# Substitutions in a minibinder against a bacterial HTH cro/C1-type protein

The target is a bacterial protein containing a cro/C1-type helix-turn-helix (HTH) domain. Its binding site is mostly helical, with contributions from the N-terminal loop and a short stretch much later in the chain. The binder is a helical miniprotein of 83 residues.

Target sequence: MAQMKLTPLSEHIDRAFGKPGTPERDAMEAQLQEDVHAYMVGEAIRKARQEQHLTQEELGERIGVQRAQISRLEKGKSVITLPTMSRVFKALGIDTGILDLGSAGKVALW

Starting binder sequence: SKKAMLIKFIKTLIALGNSLLAVVIANGMPESIAKKLIEILSKLKALLSEVEGTEEKKINAFASAFVAKQLQKELEETEAIIQ

In silico complex, binder last:
């Protein structure tokens, strides 16, 4: 085998999924981004709930949803909207959600 | 399917890790870089085995995607050092 030169990650991904802008590549990137985001938001909810020493049932009662819905949110299995995020985090005593738009400014989320 | 896409993505990261390790060895770079790559590869192979051995509906695809993206970041940082 000839001595190998560095093959960058972008080349490996391009070979496996196609270049950016193609259907398989864009679908993979979107799915991974969505899954990672859902995991991170769900984990933030779970950690905040546990810090308040609340069960999933108790949190659900505070915001008017069933325990099963809280479980799905914490696992990232539900689409979370800004209103739902506001209700959940307000019920957990968290009032510091900010959307940072860079030079366009900062917007309080709740 | 999420399982098939995850498997393909993880295998792609393993291919990068193997390529980087080959370059590190061929260029006689510090052993610490090679050890880091071997550790990352070990974690990627363990993740691949877990995903491959789990039924589609039972996979925690969200946690697996998070771990895969964290390991991708570690590979990118190592790639930058090698360049």
């Amino acid at each position: 085998m000839a001595q190998m030169k560095l093959t960058p990650l972008s080349e490996h991904i391009d070979r496996a999924f196609g270049k950016p802008g193609t259907p398989e590549r864009d679908a993979m990137e979107a799915q991974l981004q969505e899954d990672v985001h859902a995991y991170m938001v769900g984990e933030a909810i779970r950690k905040a709930r546990q810090e308040q020493h609340l069960t999933q049932e108790e949190l659900g009662e505070r915001i008017g949803v069933q325990r099963a819905q809280i479980s799905r949110l914490e696992k990232g299995k539900s689409v979370i909207t800004l209103p739902t995020m506001s209700r959940v985090f307000k019920a957990l005593g968290i009032d510091t959600g900010i959307l940072d738009l860079g030079s366009a400014g900062k917007v309080a989320l709740w | 399917s999420k399982k098939a896409m995850l498997i393909k993505f993880i295998k792609t990261l393993i291919a990068l890790g193997n390529s980087l390790l080959a370059v590190v060895i061929a260029n006689g770079m510090p052993e610490s870089i090679a050890k880091k790559l071997i550790e990352i590869l070990s974690k990627l192979k363990a993740l691949l085995s877990e995903v491959e051995g789990t039924e589609e509906k039972k996979i925690n695809a969200f946690a697996s995607a998070f771990v895969a993206k964290q390991l991708q970041k570690e590979l990118e940082e190592t790639e930058a050092i090698i360049q």

Binder helix 1 lies against target residues including Leu6, Leu9, His12, Phe17, Met28 and Leu32, and forms salt bridges with Glu24 and Asp35. Binder helix 3 runs from the target's Tyr39 and Met40 toward its Pro8 and Leu9. All structures and binding changes described here are computational predictions, and none has been confirmed by measurement.

## Design 1: T12D

Binder Thr12, in helix 1, rests against the target's His12, Ile13 and Ala16. The predicted effect of T12D on binding is strongly detrimental. No reliable bound arrangement emerges for this variant. A likely reason is that aspartate must shed water to enter a largely nonpolar patch, with little to compensate its charge. Thr12 stays.

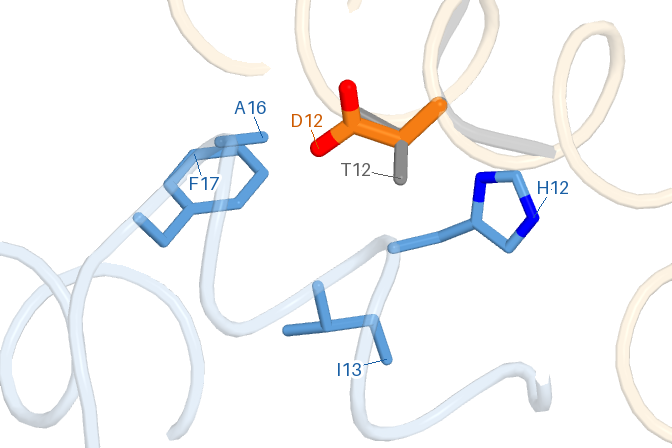
T12D is laid onto the earlier design's pose beside target His12, Ile13, Ala16 and Phe17, with the old side chain gray, the new one orange and target residues blue. Only one of the repeated predictions is pictured each time, with dashes for its possible hydrogen bonds; the discussion ignores those that don't recur across predictions.

## Design 2: K8E

Lys8, in binder helix 1, touches target Ala16 and Phe17, hydrogen-bonds to the Ala16 backbone and forms a salt bridge with Glu24. For K8E, the prediction is greatly reduced binding. Glu8 has no stable contact with the target, and binder Phe9 and Thr12 lose touch with target Met28 and Ala16, respectively. Reversing the charge probably turns attraction to Glu24 into repulsion and unsettles the neighboring packing. Lys8 is kept.

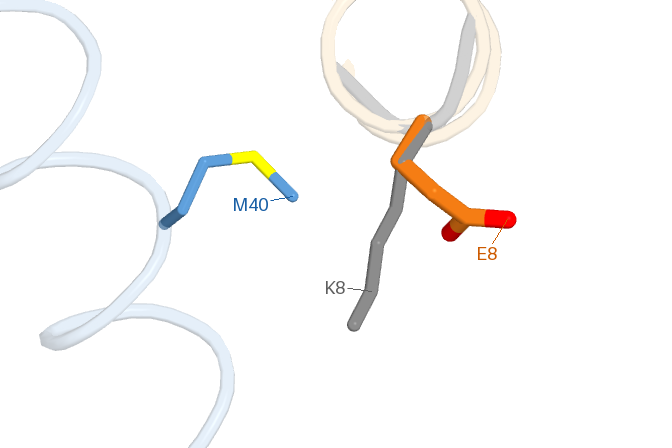
K8E is shown with the old binder laid onto the new pose and target Met40 drawn.

## Design 3: E79N

Near the end of binder helix 3, Glu79 lies against target Pro8 and hydrogen-bonds to the backbone of Leu9. Under E79N, the predicted affinity hardly moves. The shorter asparagine makes no lasting target contact, which suggests that the glutamate's interactions add little net stability, perhaps because water competes for them. The substitution is not adopted.

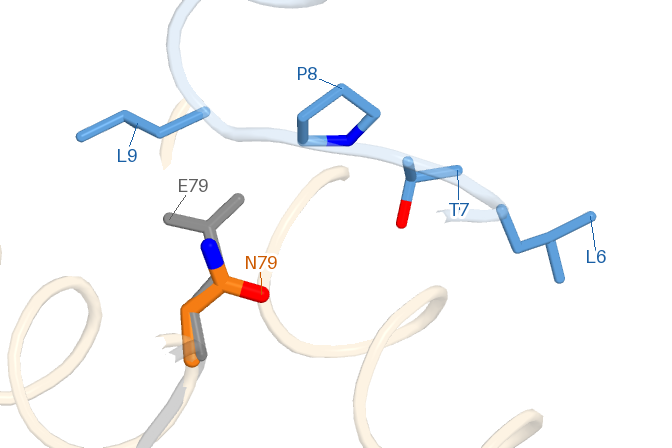
E79N is shown with target Leu6, Thr7, Pro8 and Leu9.

## Design 4: L13P

Binder Leu13, in the middle of helix 1, only grazes target Leu9. The computed effect of L13P on binding is severely detrimental, and the variant cannot be placed on the target with confidence. Proline lacks the amide hydrogen needed for a helical hydrogen bond, so here it probably distorts the helix that presents Lys8, Phe9 and Thr12. Leu13 stays.

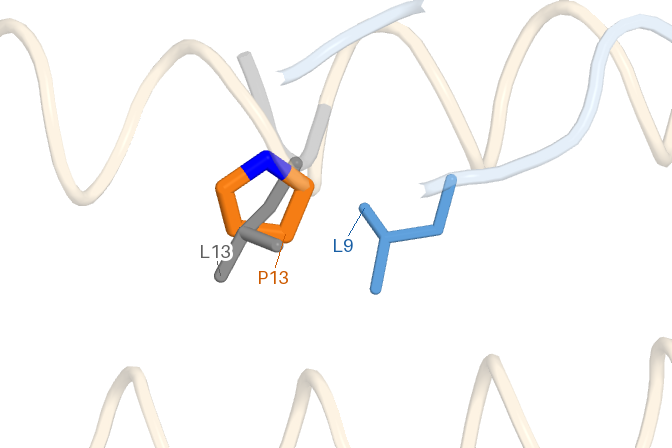
L13P is laid onto the earlier design's pose beside target Leu9.

## Design 5: F9M

Phe9, in binder helix 1, nestles among the target's Phe17, Met28 and Leu32. The prediction for F9M is reduced binding. Met9 still reaches Phe17 and Met28 but no longer Leu32. Both side chains are hydrophobic, so shape is the likely difference: a broad, rigid ring covers this patch better than a thin, flexible chain. Phe9 is retained.

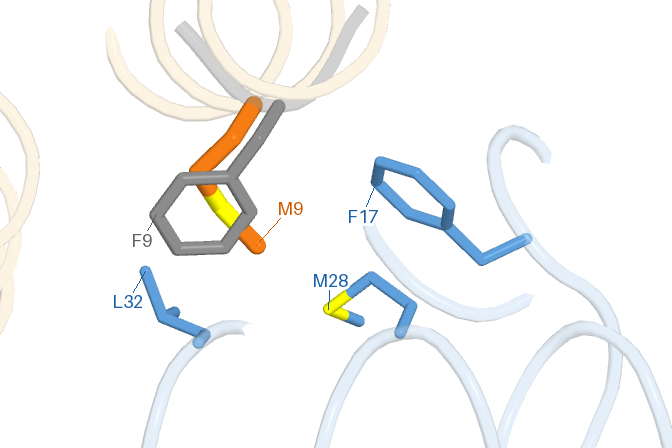
F9M is shown with target Phe17, Met28 and Leu32.

## Design 6: A22M

Binder Ala22, farther along helix 1, makes marginal contact with target Met4. Under A22M, the modelled affinity stays about level. Met22 does pack against Met4, but the cost of ordering a flexible side chain against a terminal loop may cancel the benefit. Ala22 stays.

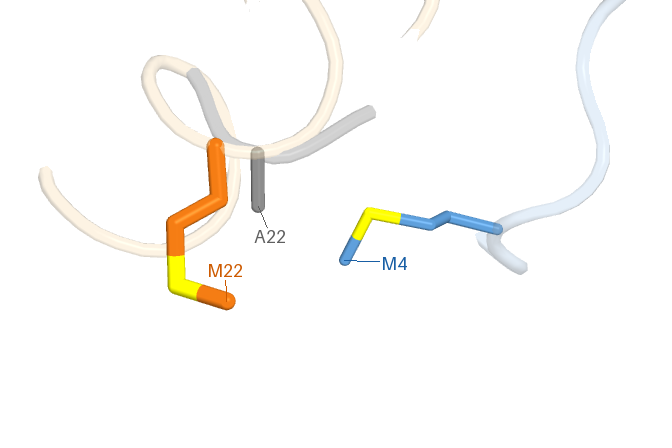
A22M is shown beside target Met4.

## Design 7: A65Y

Ala65, in binder helix 3, lightly brushes the target's Leu32, Asp35 and Val36. The effect of A65Y on predicted binding is strongly detrimental. The bound structure is too uncertain to assign new contacts. Tyrosine may simply be too large for the gap between the binder and target helices, and it is not kept.

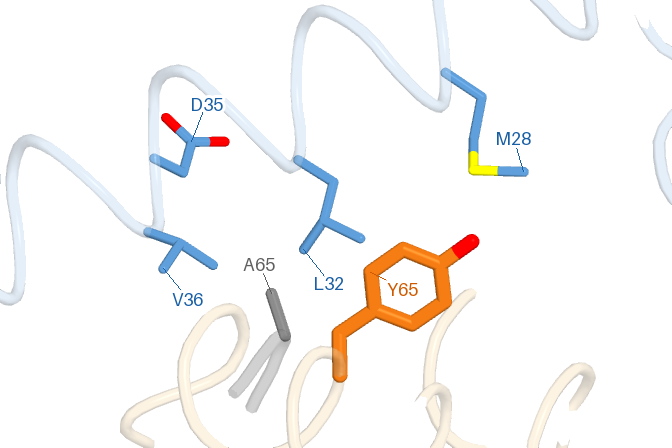
A65Y is shown with target Met28, Leu32, Asp35 and Val36.

## Design 8: A65W

Tryptophan now replaces the same binder alanine, opposite target Leu32, Asp35 and Val36. For A65W, the prediction is much weaker binding. Again no dependable complex emerges, consistent with a large ring holding the helices apart. The starting sequence remains the best design so far.

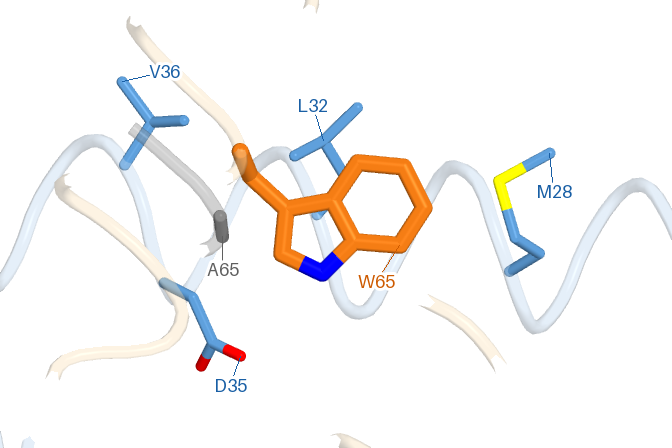
A65W is shown with target Met28, Leu32, Asp35 and Val36.

## Design 9: A61F

Binder Ala61, one turn earlier in helix 3, is just within reach of target Asp35. Under A61F, the predicted affinity moves upward. Phe61 also only skims Asp35, so the target contacts do not explain the gain. A61F is carried forward in the new best design so far.

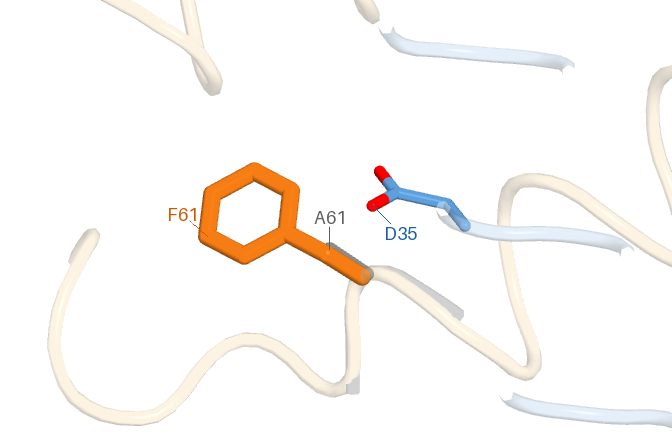
A61F is shown beside target Asp35.

## Design 10: F62P

With Phe61 in place, its binder neighbor Phe62 contacts the target's Asp35, Ala38, Tyr39, Lys75 and Gly76. The predicted effect of F62P on binding is favorable. Pro62 has a smaller footprint, touching just Tyr39 and Gly76, so added contact is not the explanation. Its compact ring may fit more easily, or its restricted backbone may suit the local geometry. The contrast with L13P shows how much proline's effect depends on position. The best design so far now carries A61F and F62P.

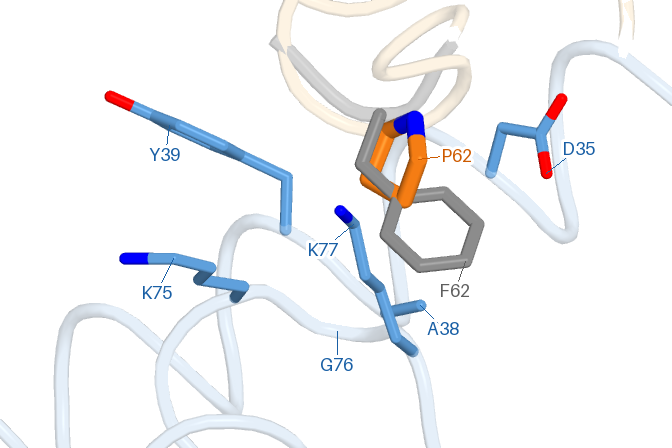
F62P is shown with target Asp35, Ala38, Tyr39, Lys75, Gly76 and Lys77.

## Design 11: K2R

At the start of binder helix 1, Lys2 leans on target Gln31 and forms a salt bridge with Asp35. The prediction for K2R is essentially unchanged binding. Arg2 preserves both interactions, suggesting that either long, positively charged side chain serves. Lys2 stays.

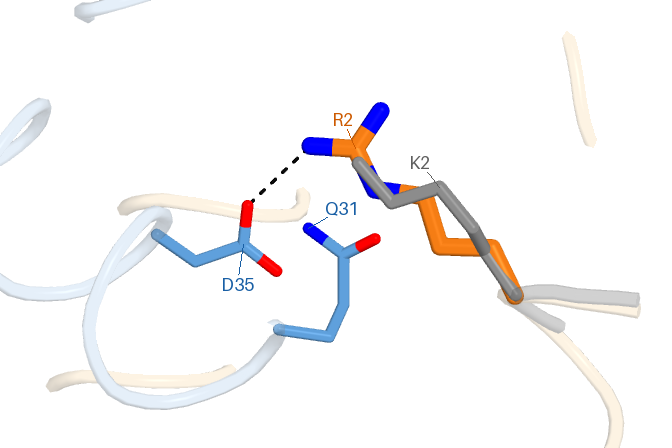
K2R is shown with target Gln31 and Asp35.

## Design 12: L20M

Binder Leu20, in helix 1, meets Leu6 in the target's N-terminal loop. Under L20M, the computed affinity holds steady. Met20 keeps that contact. Elsewhere, binder Asn27 gains a hydrogen bond to the backbone of target Met4, and binder Glu79 now touches target Leu6. These additions bring no clear benefit, possibly because the loop is flexible. Leu20 is retained.

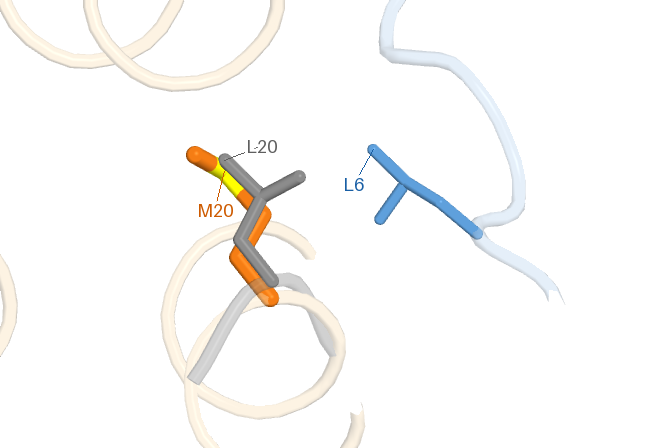
L20M is shown beside target Leu6.

## Design 13: E76W

Glu76, in binder helix 3, lies against target Leu9. The predicted effect of E76W on binding is neutral. Trp76 touches the same leucine and finds no new partner, so much of its ring probably remains in solvent. Glu76 stays.

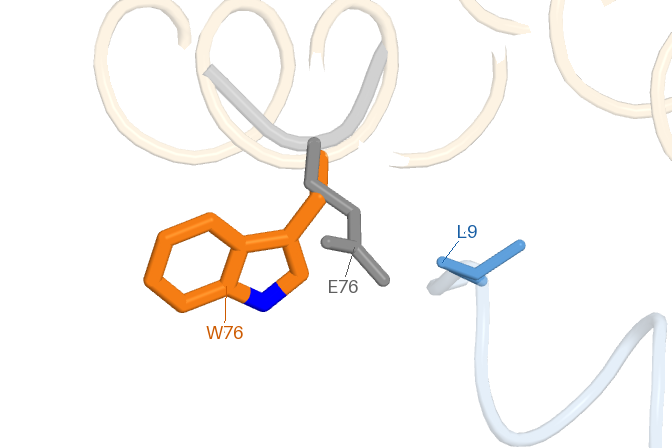
E76W is shown beside target Leu9.

## Design 14: N27K

Binder Asn27, at the end of helix 1, has only glancing contact with target Gln3 and Met4. For N27K, the prediction is no appreciable change in binding. Lys27 merely brushes Gln3 and forms no salt bridge with the target, which likely leaves its charge with little to contribute. The substitution is not carried forward.

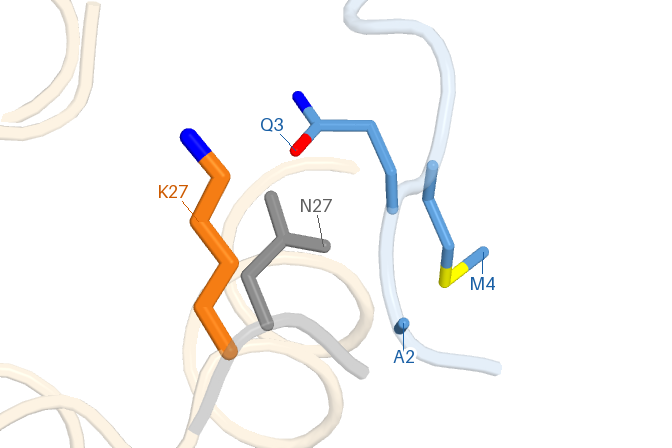
N27K is shown with target Ala2, Gln3 and Met4.

## Design 15: F66Y

Phe66, in binder helix 3, sits against the target's Tyr39 and Met40. Under F66Y, the expected affinity scarcely moves. Tyr66 keeps the same partners, suggesting that the ring does the packing and the added hydroxyl is simply tolerated. Phe66 is kept.

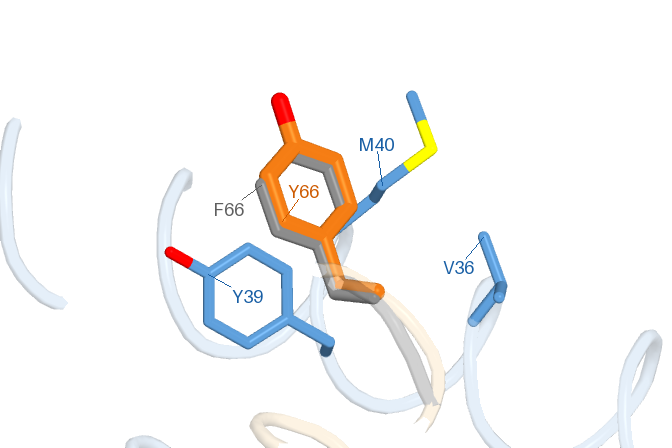
F66Y is shown with target Val36, Tyr39 and Met40.

## Design 16: P62Y

Tyrosine replaces binder Pro62, which touches target Tyr39 and Gly76. The modelled effect of P62Y on binding is detrimental. Tyr62 retains those contacts and extends to target Asp35, Ala38 and Lys77. Both phenylalanine and tyrosine thus touch more of the target than proline yet fare worse, supporting the inference that compactness or backbone shape matters more here than coverage. Pro62 stays.

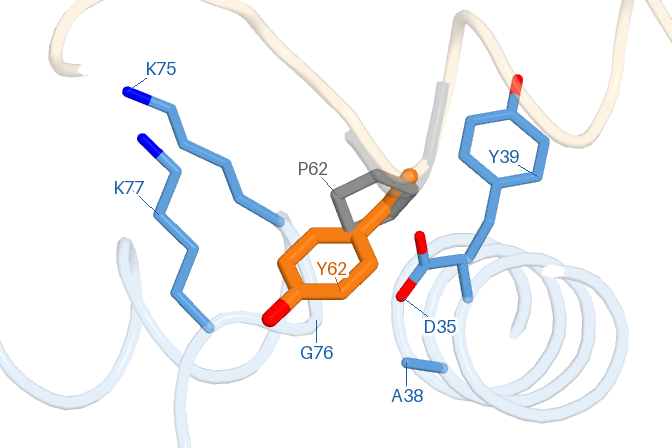
P62Y is shown with target Asp35, Ala38, Tyr39, Lys75, Gly76 and Lys77.

## Design 17: A65L

In the best design so far, binder Ala65 rests against target Asp35. The prediction for A65L is reduced binding. Leu65 reaches target Leu32 as well as Asp35, and binder Pro62 also gains contact with Asp35. Leucine probably crowds the interface or screens that aspartate from water. Its penalty is milder than those of tyrosine and tryptophan, as a size limit would imply, although those were made in the starting sequence. Ala65 is retained.

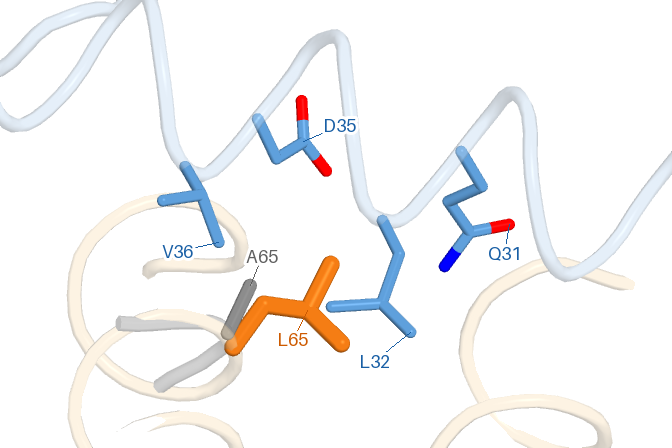
A65L is shown with target Gln31, Leu32, Asp35 and Val36.

## The resulting design

The best design overall combines A61F and F62P. Its predicted binding is far better than that of the starting sequence, and its interface is modelled with confidence.

Final binder sequence: SKKAMLIKFIKTLIALGNSLLAVVIANGMPESIAKKLIEILSKLKALLSEVEGTEEKKINFPASAFVAKQLQKELEETEAIIQ

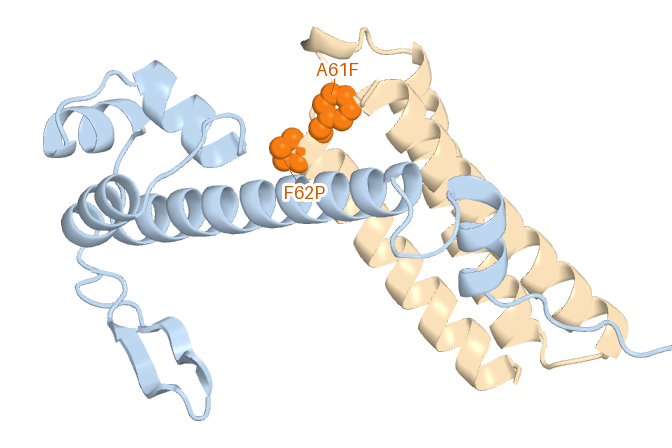
The whole final complex is shown with the target pale blue, the binder pale orange and the side chains introduced by A61F and F62P as orange spheres.

## What this target wants from a binder

On binder helix 1, the predictions favor a positive side chain at position 8 to pair with target Glu24, an aromatic ring at 9 to cover target Phe17, Met28 and Leu32, and a small, uncharged residue such as threonine at 12. Either lysine or arginine at position 2 can pair with target Asp35.

On binder helix 3, they favor phenylalanine at 61 and, alongside it, proline at 62, although target contacts alone explain neither preference. Position 65 does best with the small alanine, while either phenylalanine or tyrosine at 66 suits target Tyr39 and Met40. Binder positions 20, 22, 27, 76 and 79, which face the target's N-terminal region, tolerate the substitutions examined without clear gain.

The predictions argue against negative charge at binder positions 8 and 12, proline at 13, methionine in place of the ring at 9, an aromatic ring at 62 beside Phe61, and bulky side chains at 65, even when the larger residue touches more of the target.